# Replacements in a minibinder against a YbjN domain protein

The surface this binder covers spans a set of strands, the neighbouring loops and part of a helix, and it mixes aromatic and aliphatic side chains with polar ones. It belongs to a YbjN domain-containing protein from Haliscomenobacter. All structures and binding effects described here are computed, not measured.

Target sequence: MENTQNPSHPADVQYNKVVEMVHCYAESVGLDRHTVYNAEKLYWTWTKGSATIQIVIHKLNYDNGTRRDFIRIFAPIMDVPATNQLLGFYRRLLELNDEKFGIKFTLLPNANKVWATFERDIKGIDFNELSTFISDFEHWADTMDDQLKGQFPNLN

Starting binder sequence: MSLVEKLKKQFEKIKNNPSKYSFSDYLWLRDLIVLAIVLTQEELKKNKGDGKKAKELKKKLKELKKLLKKVEKEMEKLGDSEEEIVDFVVDGQ

Computed backbone of the complex, before any changes:
């Protein structure tokens, strides 16, 4: 639908809607949008149990001139353990990536740490979809560090 | 050259040549040292009844654990903090 003042870029309409949806999600779980949103860096951070959740919306410009915006949710999970089952640990992360929807376990650069991430094109998402995948991500990020630490303890 | 000596040499090579090596090289080395510790522990378990061999393996294990701590200390100095990783990700890098 067009209005009397066309947006400067069509993707900005959905971008701004999703920003408001993330704010609304945070408020729905009892957080203050002004506390959890970093307006200078344009991202959110808050805690869910043991997990520190960060959310950013990237505006990606492709070589062909198209723009796609992606929401990324990410959280630190645990250090890579010095375990007698180190190869099994890496295999278990790959297995979890198959088993769990809406989350993946990865190694981000320059750290000896497992991170959980989730990325989604924001085109066409609504609040119910967004609420679901943030809530699902939070659940797994909050619960997986204890499970993995218990299965792969550091060497004595 | 022994495995312990090879791992020590690799550590010194990475540490002394920061323009040629990245943090990923420390990560690889750390994982190799962990695997060497595991293999040495298994070999010690198999040689409990050979006092001379057990003594050698215990010495090797001590050296490997000491090297692991040195490597991990360098990684703490050089690695990105959680704040730095968040900044990297939110900036699109």
């Amino acid at each position: 639908m067009e209005n009397t003042q066309n947006p400067s870029h069509p993707a900005d309409v959905q971008y701004n809607k999703v920003v408001e949806m993330v704010h609304c999600y945070a408020e729905s779980v009892g957080l203050d949008r002004h506390t959890v949103y970093n307006a200078e860096k344009l991202y959110w951070t808050w805690t869910k149990g043991s997990a520190t959740i960060q959310i950013v919306i990237h505006k990606l410009n492709y070589d062909n001139g198209t723009r796609r915006d992606f929401i990324r949710i990410f959280a630190p999970i645990m250090d890579v353990p010095a375990t007698n089952q180190l190869l099994g640990f890496y295999r278990r992360l790959l297995e979890l990536n198959d088993e769990k929807f809406g989350i993946k376990f990865t190694l981000l650069p320059n750290a000896n740490k497992v991170w959980a991430t989730f990325e989604r094109d924001i085109k066409g998402i609504d609040f119910n979809e967004l609420s679901t995948f943030i809530s699902d991500f939070e659940h797994w990020a909050d619960t997986m560090d204890d499970q993995l630490k218990g299965q792969f303890p550091n060497l004595n | 050259m022994s495995l312990v000596e090879k791992l020590k040499k690799q550590f010194e090579k990475i540490k002394n040549n920061p323009s040629k090596y990245s943090f990923s090289d420390y990560l690889w080395l750390r994982d190799l040292i962990v695997l060497a510790i595991v293999l040495t522990q298994e070999e010690l378990k198999k040689n409990k009844g050979d006092g001379k061999k057990a003594k050698e393996l215990k010495k090797k294990l001590k050296e490997l654990k000491k090297l692991l701590k040195k490597v991990e200390k360098e990684m703490e100095k050089l690695g990105d903090s959680e704040e730095e990783i968040v900044d990297f990700v939110v900036d699109g890098q």

The 93-residue binder meets the target mainly through its second and fourth helices. Each design makes replacements in the working design, the best so far, and is compared with it. Replacement positions always refer to the binder.

## Design 1: F to I at position 23

Q: Binder F23, in helix 2, rests against target N110 and A111. How does isoleucine fare there?

A: The replacement is expected to hurt binding and is dropped. I23 touches only N110, and binder D80 stops packing against that residue. The broad ring probably covers this target loop better.

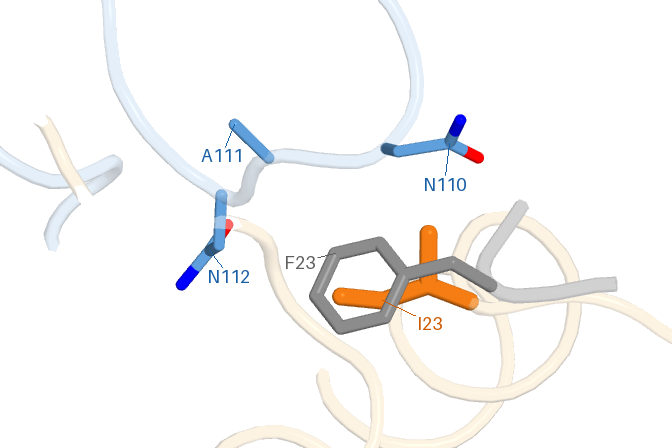
F to I at position 23 near target N110, A111 and N112, with the old side chain gray, the new one orange and the target blue. Each close-up shows one of several predicted models, with close polar atoms joined by dashes; the text follows the consensus of the predictions, so the two can differ.

## Design 2: R to N at position 30, F to Y at position 88

Q: Binder R30, in helix 2, hydrogen-bonds to the backbone of target V80 and P81 and touches A82. F88, in helix 4, has no steady partner. What follows from replacing both?

A: The pair is expected to hurt greatly and is discarded. No reliable binding arrangement emerges. Asparagine may be too short to reach the target loop, though the tyrosine could also contribute.

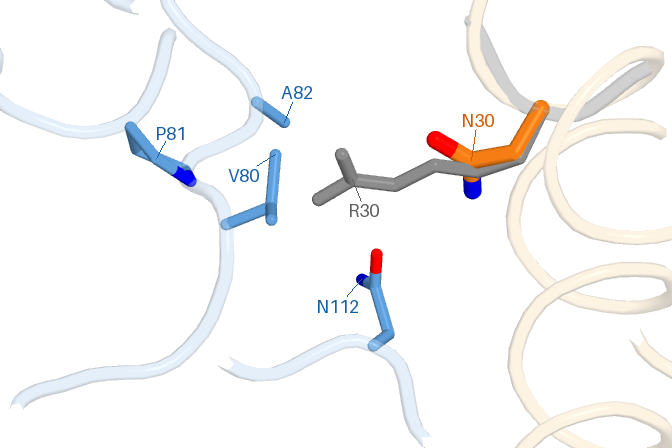
R to N at position 30 near target V80, P81 and A82.

## Design 3: V to Q at position 38, V to T at position 89

Q: Binder V38, in helix 2, touches target N84 and L155. V89, in helix 4, lies against target R72 and F74, with a backbone hydrogen bond to H58. Do polar side chains suit these sites?

A: Together they are expected to hurt badly, so both valines stay. The binder's placement becomes uncertain. Either polar group may sit poorly against a hydrophobic neighbour.

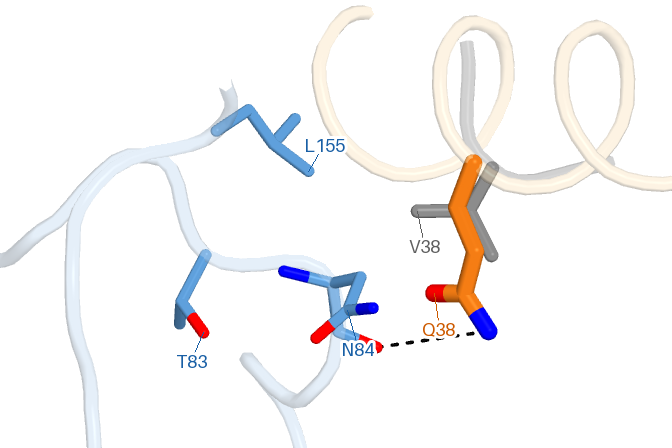
V to Q at position 38 near target T83, N84 and L155.

## Design 4: I to F at position 85

Q: Binder I85, in helix 4, nestles against target L108 and W115. What does an aromatic ring do here?

A: Phenylalanine is expected to hurt and is not kept. The complex cannot be modelled with confidence, but a rigid ring plausibly fits this patch less well than isoleucine.

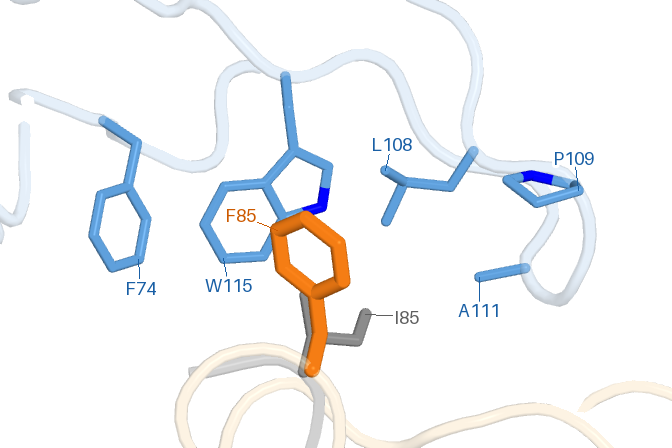
I to F at position 85 near target L108 and W115.

## Design 5: D to P at position 91

Q: Binder D91, at the end of helix 4, only grazes target K41. How does proline compare?

A: It is expected to hurt severely, and D91 remains. No dependable pose is found. So faint a contact explains little; proline, which lacks a backbone NH, may distort the end of the helix.

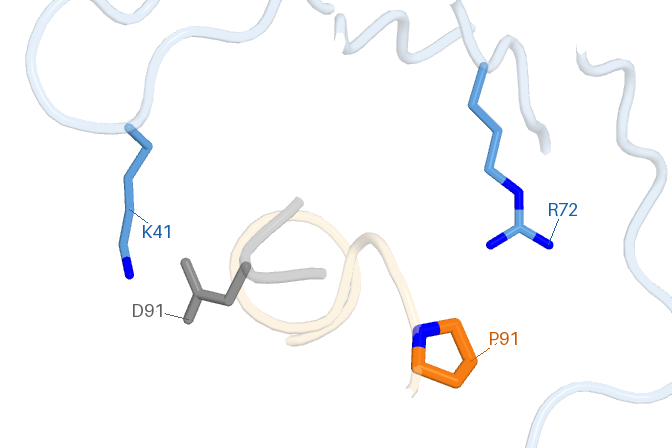
D to P at position 91 near target K41 and R72.

## Design 6: D to S at position 31, V to P at position 89

Q: Binder D31, in helix 2, touches target L86 and Y90 and hydrogen-bonds to the tyrosine. V89 meets target H58, R72 and F74. What happens when both change?

A: This design is expected to hurt binding greatly and is set aside. Its pose is unresolved. Serine may fall short of Y90, proline may bend helix 4, or both.

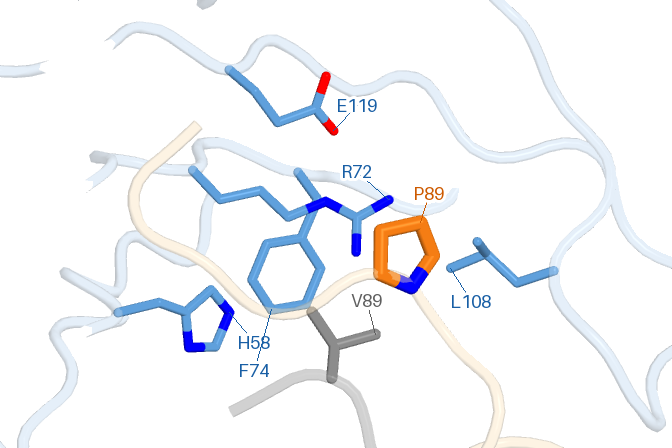
V to P at position 89 near target H58, R72 and F74.

## Design 7: E to G at position 82

Q: Binder E82, early in helix 4, lies against target P76 and K113 and forms a salt bridge with the lysine. What does glycine do?

A: Glycine is expected to hurt a great deal, so E82 stays. The binder has no convincing placement. Losing both the charge pair and a helix-friendly residue is a likely cause.

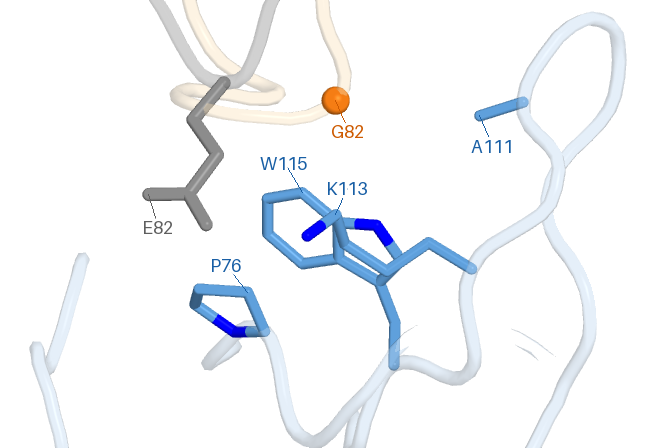
E to G at position 82 near target P76, K113 and W115.

## Design 8: I to M at position 85, G to S at position 92

Q: Binder I85 contacts target L108 and W115, while G92, in the tail, brushes target H58. How do methionine and serine fare?

A: They are expected to hurt, and neither is kept. Yet M85 retains its partners and adds A111, and S92 gains a backbone hydrogen bond to H58. These contacts do not explain the loss.

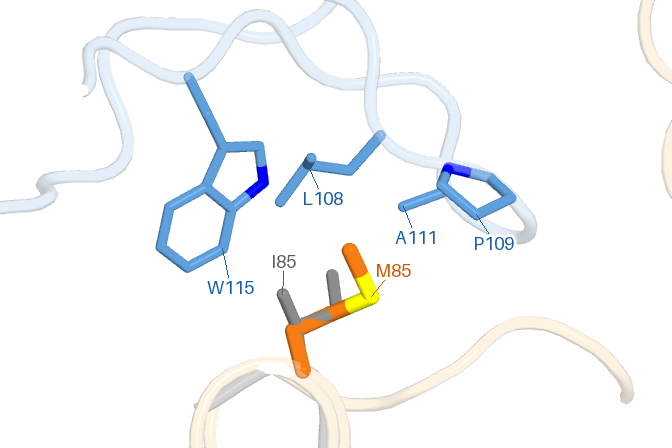
I to M at position 85 near target L108, A111 and W115.

## Design 9: K to E at position 65, I to V at position 85

Q: Binder K65, in helix 3, hydrogen-bonds to the backbone of target N156, and I85 sits against target L108 and W115. What follows from reversing one residue's charge and shortening the other?

A: The combination is expected to hurt sharply and is dropped. No trustworthy pose results. Glutamate cannot donate lysine's hydrogen bond, and valine may underfill its patch; their shares are unknown.

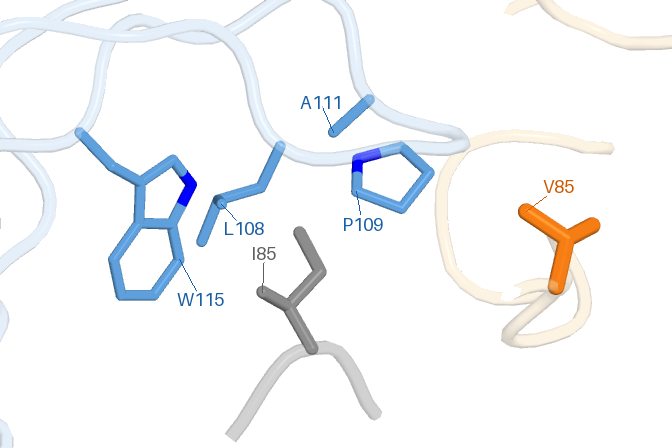
I to V at position 85 near target L108 and W115.

## Design 10: F to L at position 88

Q: Binder F88, in helix 4, makes no lasting contact with the target. What does leucine change?

A: Leucine is expected to help, and this becomes the working design. L88 also lacks a steady partner, so contacts offer no explanation. Leucine's stronger preference for helices is one possibility.

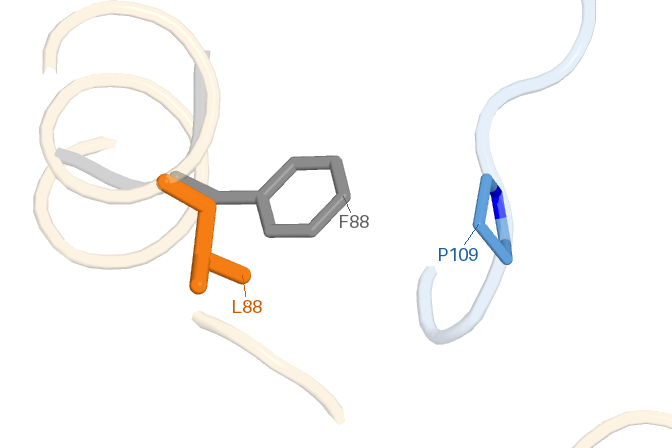
F to L at position 88 near target P109.

## Design 11: R to W at position 30, V to I at position 90

Q: Binder R30 bonds to the backbone of target V80 and P81 and touches A82. In the working design, V90 in helix 4 touches target K41 and Y43. How do larger hydrophobic residues fare?

A: The pair is expected to help, and both carry forward. W30 gives up the hydrogen bonding but lies across V80, P81, A82 and L86. I90 keeps its partners and adds V56 and F74. Fuller nonpolar packing probably accounts for the gain, though neither replacement is tested alone.

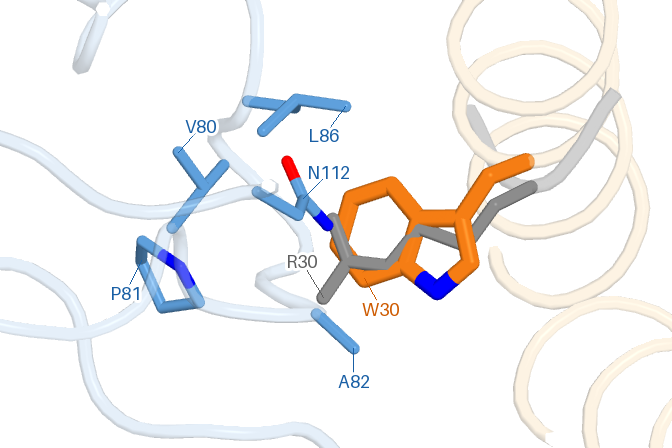
R to W at position 30 near target V80, P81, A82 and L86.

## Design 12: V to Q at position 86

Q: Binder V86, in helix 4, sits against Y43, Q54 and F74 on the target's strands. How does glutamine compare?

A: It is expected to hurt heavily and is rejected. The binder's position is left in doubt. A long polar side chain probably fits poorly in a compact space bordered by aromatic rings.

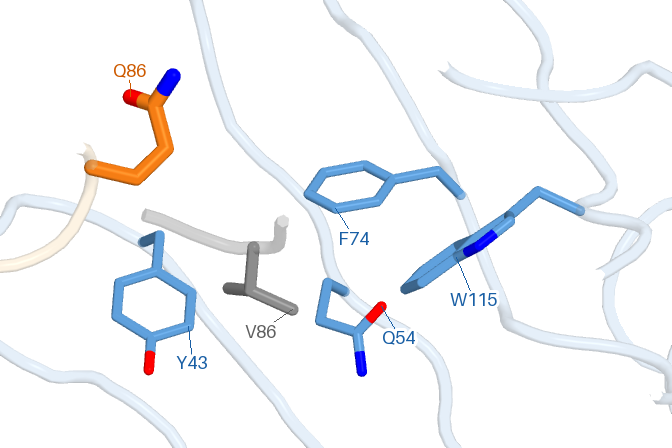
V to Q at position 86 near target Y43, Q54 and F74.

## Design 13: L to Q at position 27, D to E at position 80

Q: Binder L27, in helix 2, leans on target N112. D80, in the loop before helix 4, packs against target N110 and hydrogen-bonds to it, including backbone to backbone. What do these replacements do?

A: Jointly they are expected to hurt, leaving the working design unchanged. Q27 trades packing for a hydrogen bond to N112, and E80 keeps only the backbone link. The new bond may not repay what is lost.

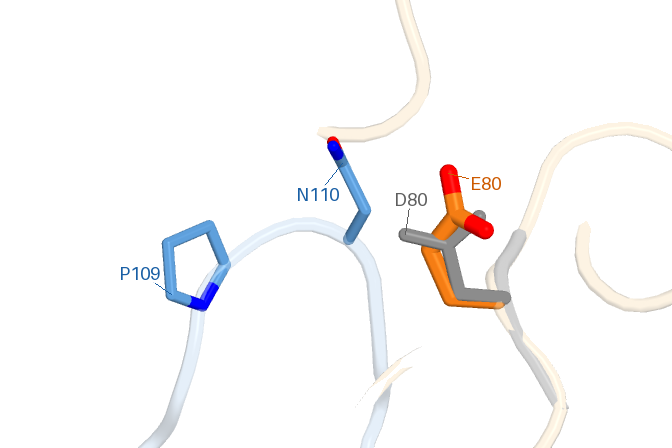
D to E at position 80 near target P109 and N110.

## Design 14: V to M at position 86

Q: Binder V86 contacts target Y43, Q54 and F74. What about a longer side chain that is still nonpolar?

A: Methionine is expected to hurt, so valine stays. M86 touches only Q54, binder E82 loses its packing and salt bridge with target K113, and binder I90 loses target V56. Together with the glutamine result, this suggests that extra length unsettles helix 4.

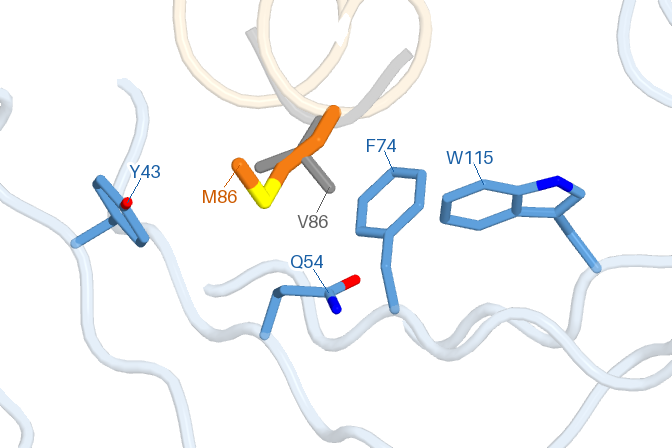
V to M at position 86 near target Y43, Q54 and F74.

## Design 15: K to L at position 65

Q: Binder K65 hydrogen-bonds to the backbone of N156, the last target residue shown. How does leucine fare?

A: This replacement is expected to hurt greatly and is discarded. L65 finds no steady partner, the binder shifts, and its D31 stops packing on target Y90. Lysine may act as a tether that neither leucine nor glutamate can supply.

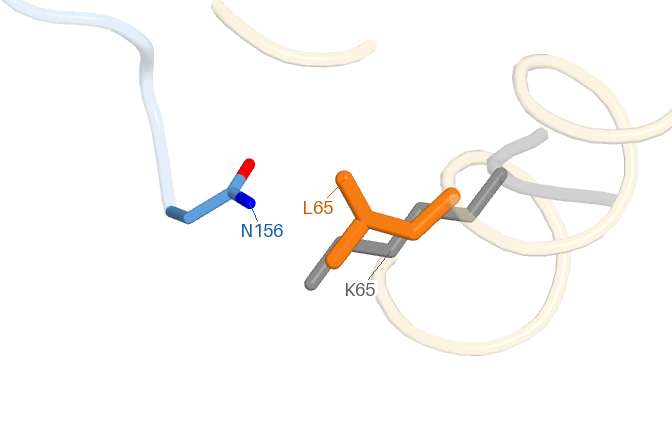
K to L at position 65 near target N156.

## Design 16: E to D at position 82, V to A at position 89

Q: Binder E82 now touches target P76, K113 and W115, forming a salt bridge with K113. V89 meets target H58, R72 and F74. What does shortening both do?

A: It is expected to hurt severely, and neither replacement is kept. No clear pose emerges. Aspartate keeps the charge but may lack the reach, while alanine offers less packing surface. Either could be responsible.

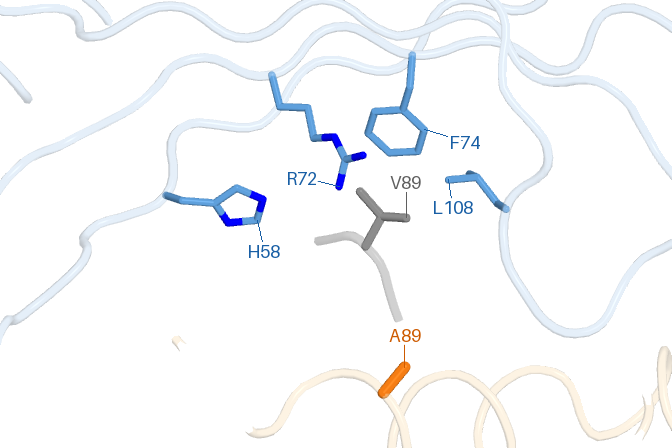
V to A at position 89 near target H58, R72 and F74.

## Design 17: D to E at position 80, L to R at position 88

Q: Binder D80 packs against and hydrogen-bonds to target N110, while L88 has no steady partner. How does this pairing fare?

A: These replacements are expected to help, and both enter the working design. E80 keeps the packing and backbone link but loses the other hydrogen bonding. R88 lies against target P109 and hydrogen-bonds to its backbone. Arginine's reach is a plausible reason, but E80 has a different companion in design 13, so neither effect is isolated.

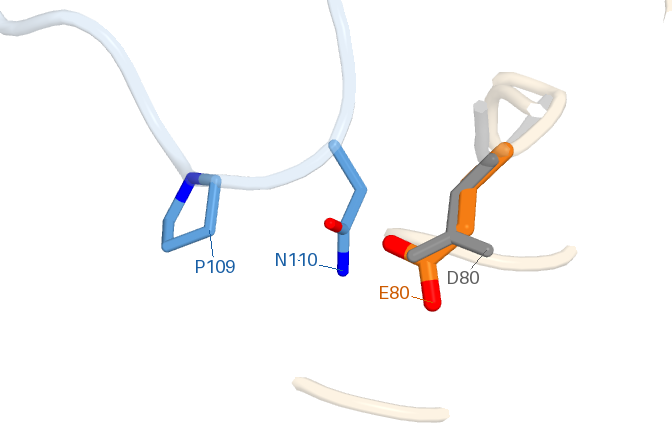
D to E at position 80 beside target P109 and N110.

## Design 18: L to F at position 27, V to I at position 38

Q: Binder L27 touches target N112, and V38 touches target N84 and L155. What does more bulk along helix 2 do?

A: The pair is expected to hurt badly and is dropped. F27 adds target V80 and I38 adds T83, but binder W30 loses V80, P81 and L86. The larger residues may crowd tryptophan out of its seat.

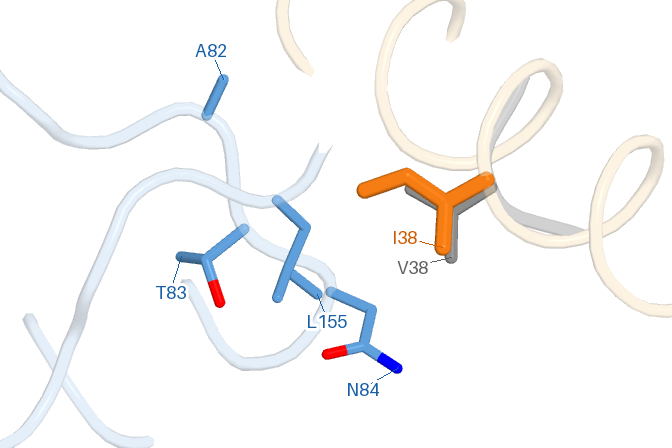
V to I at position 38 near target T83, N84 and L155.

## What this target wants from a binder

Design 17 is the best overall, with a confidently modelled interface and much better predicted binding than the start. It carries R to W at position 30, D to E at position 80, F to R at position 88 and V to I at position 90.

Final binder sequence: MSLVEKLKKQFEKIKNNPSKYSFSDYLWLWDLIVLAIVLTQEELKKNKGDGKKAKELKKKLKELKKLLKKVEKEMEKLGESEEEIVDRVIDGQ

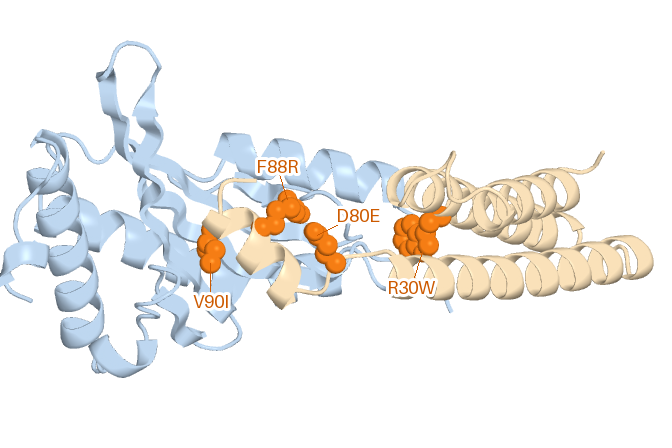
The final complex, with the target pale blue, the binder pale orange and side chains that differ from the start as orange spheres.

Along binder helix 4, the predictions favor branched hydrophobic residues of closely matched size: I85 against target W115, V86 against Y43 and F74, V89 against R72 and F74, and I90 reaching V56. On helix 2, they favor broad rings, with F23 over target N110 and A111, and W30 across V80, P81, A82 and L86. The evidence at positions 30, 89 and 90 comes only from paired replacements.

The favored polar anchors are long: binder K65 to the backbone of target N156, E82 to K113 and, less certainly, R88 to the backbone of P109. The best design also keeps hydrogen bonds from binder D31 to target Y90 and from the backbone at position 80 to N110.

The predictions argue against proline in helix 4, longer side chains at position 86, a ring at 85, added bulk at 27 and 38 together, and removing the charged side chain at 65 or 82. A new contact is no guarantee of better predicted binding, especially when it costs a neighbour its fit.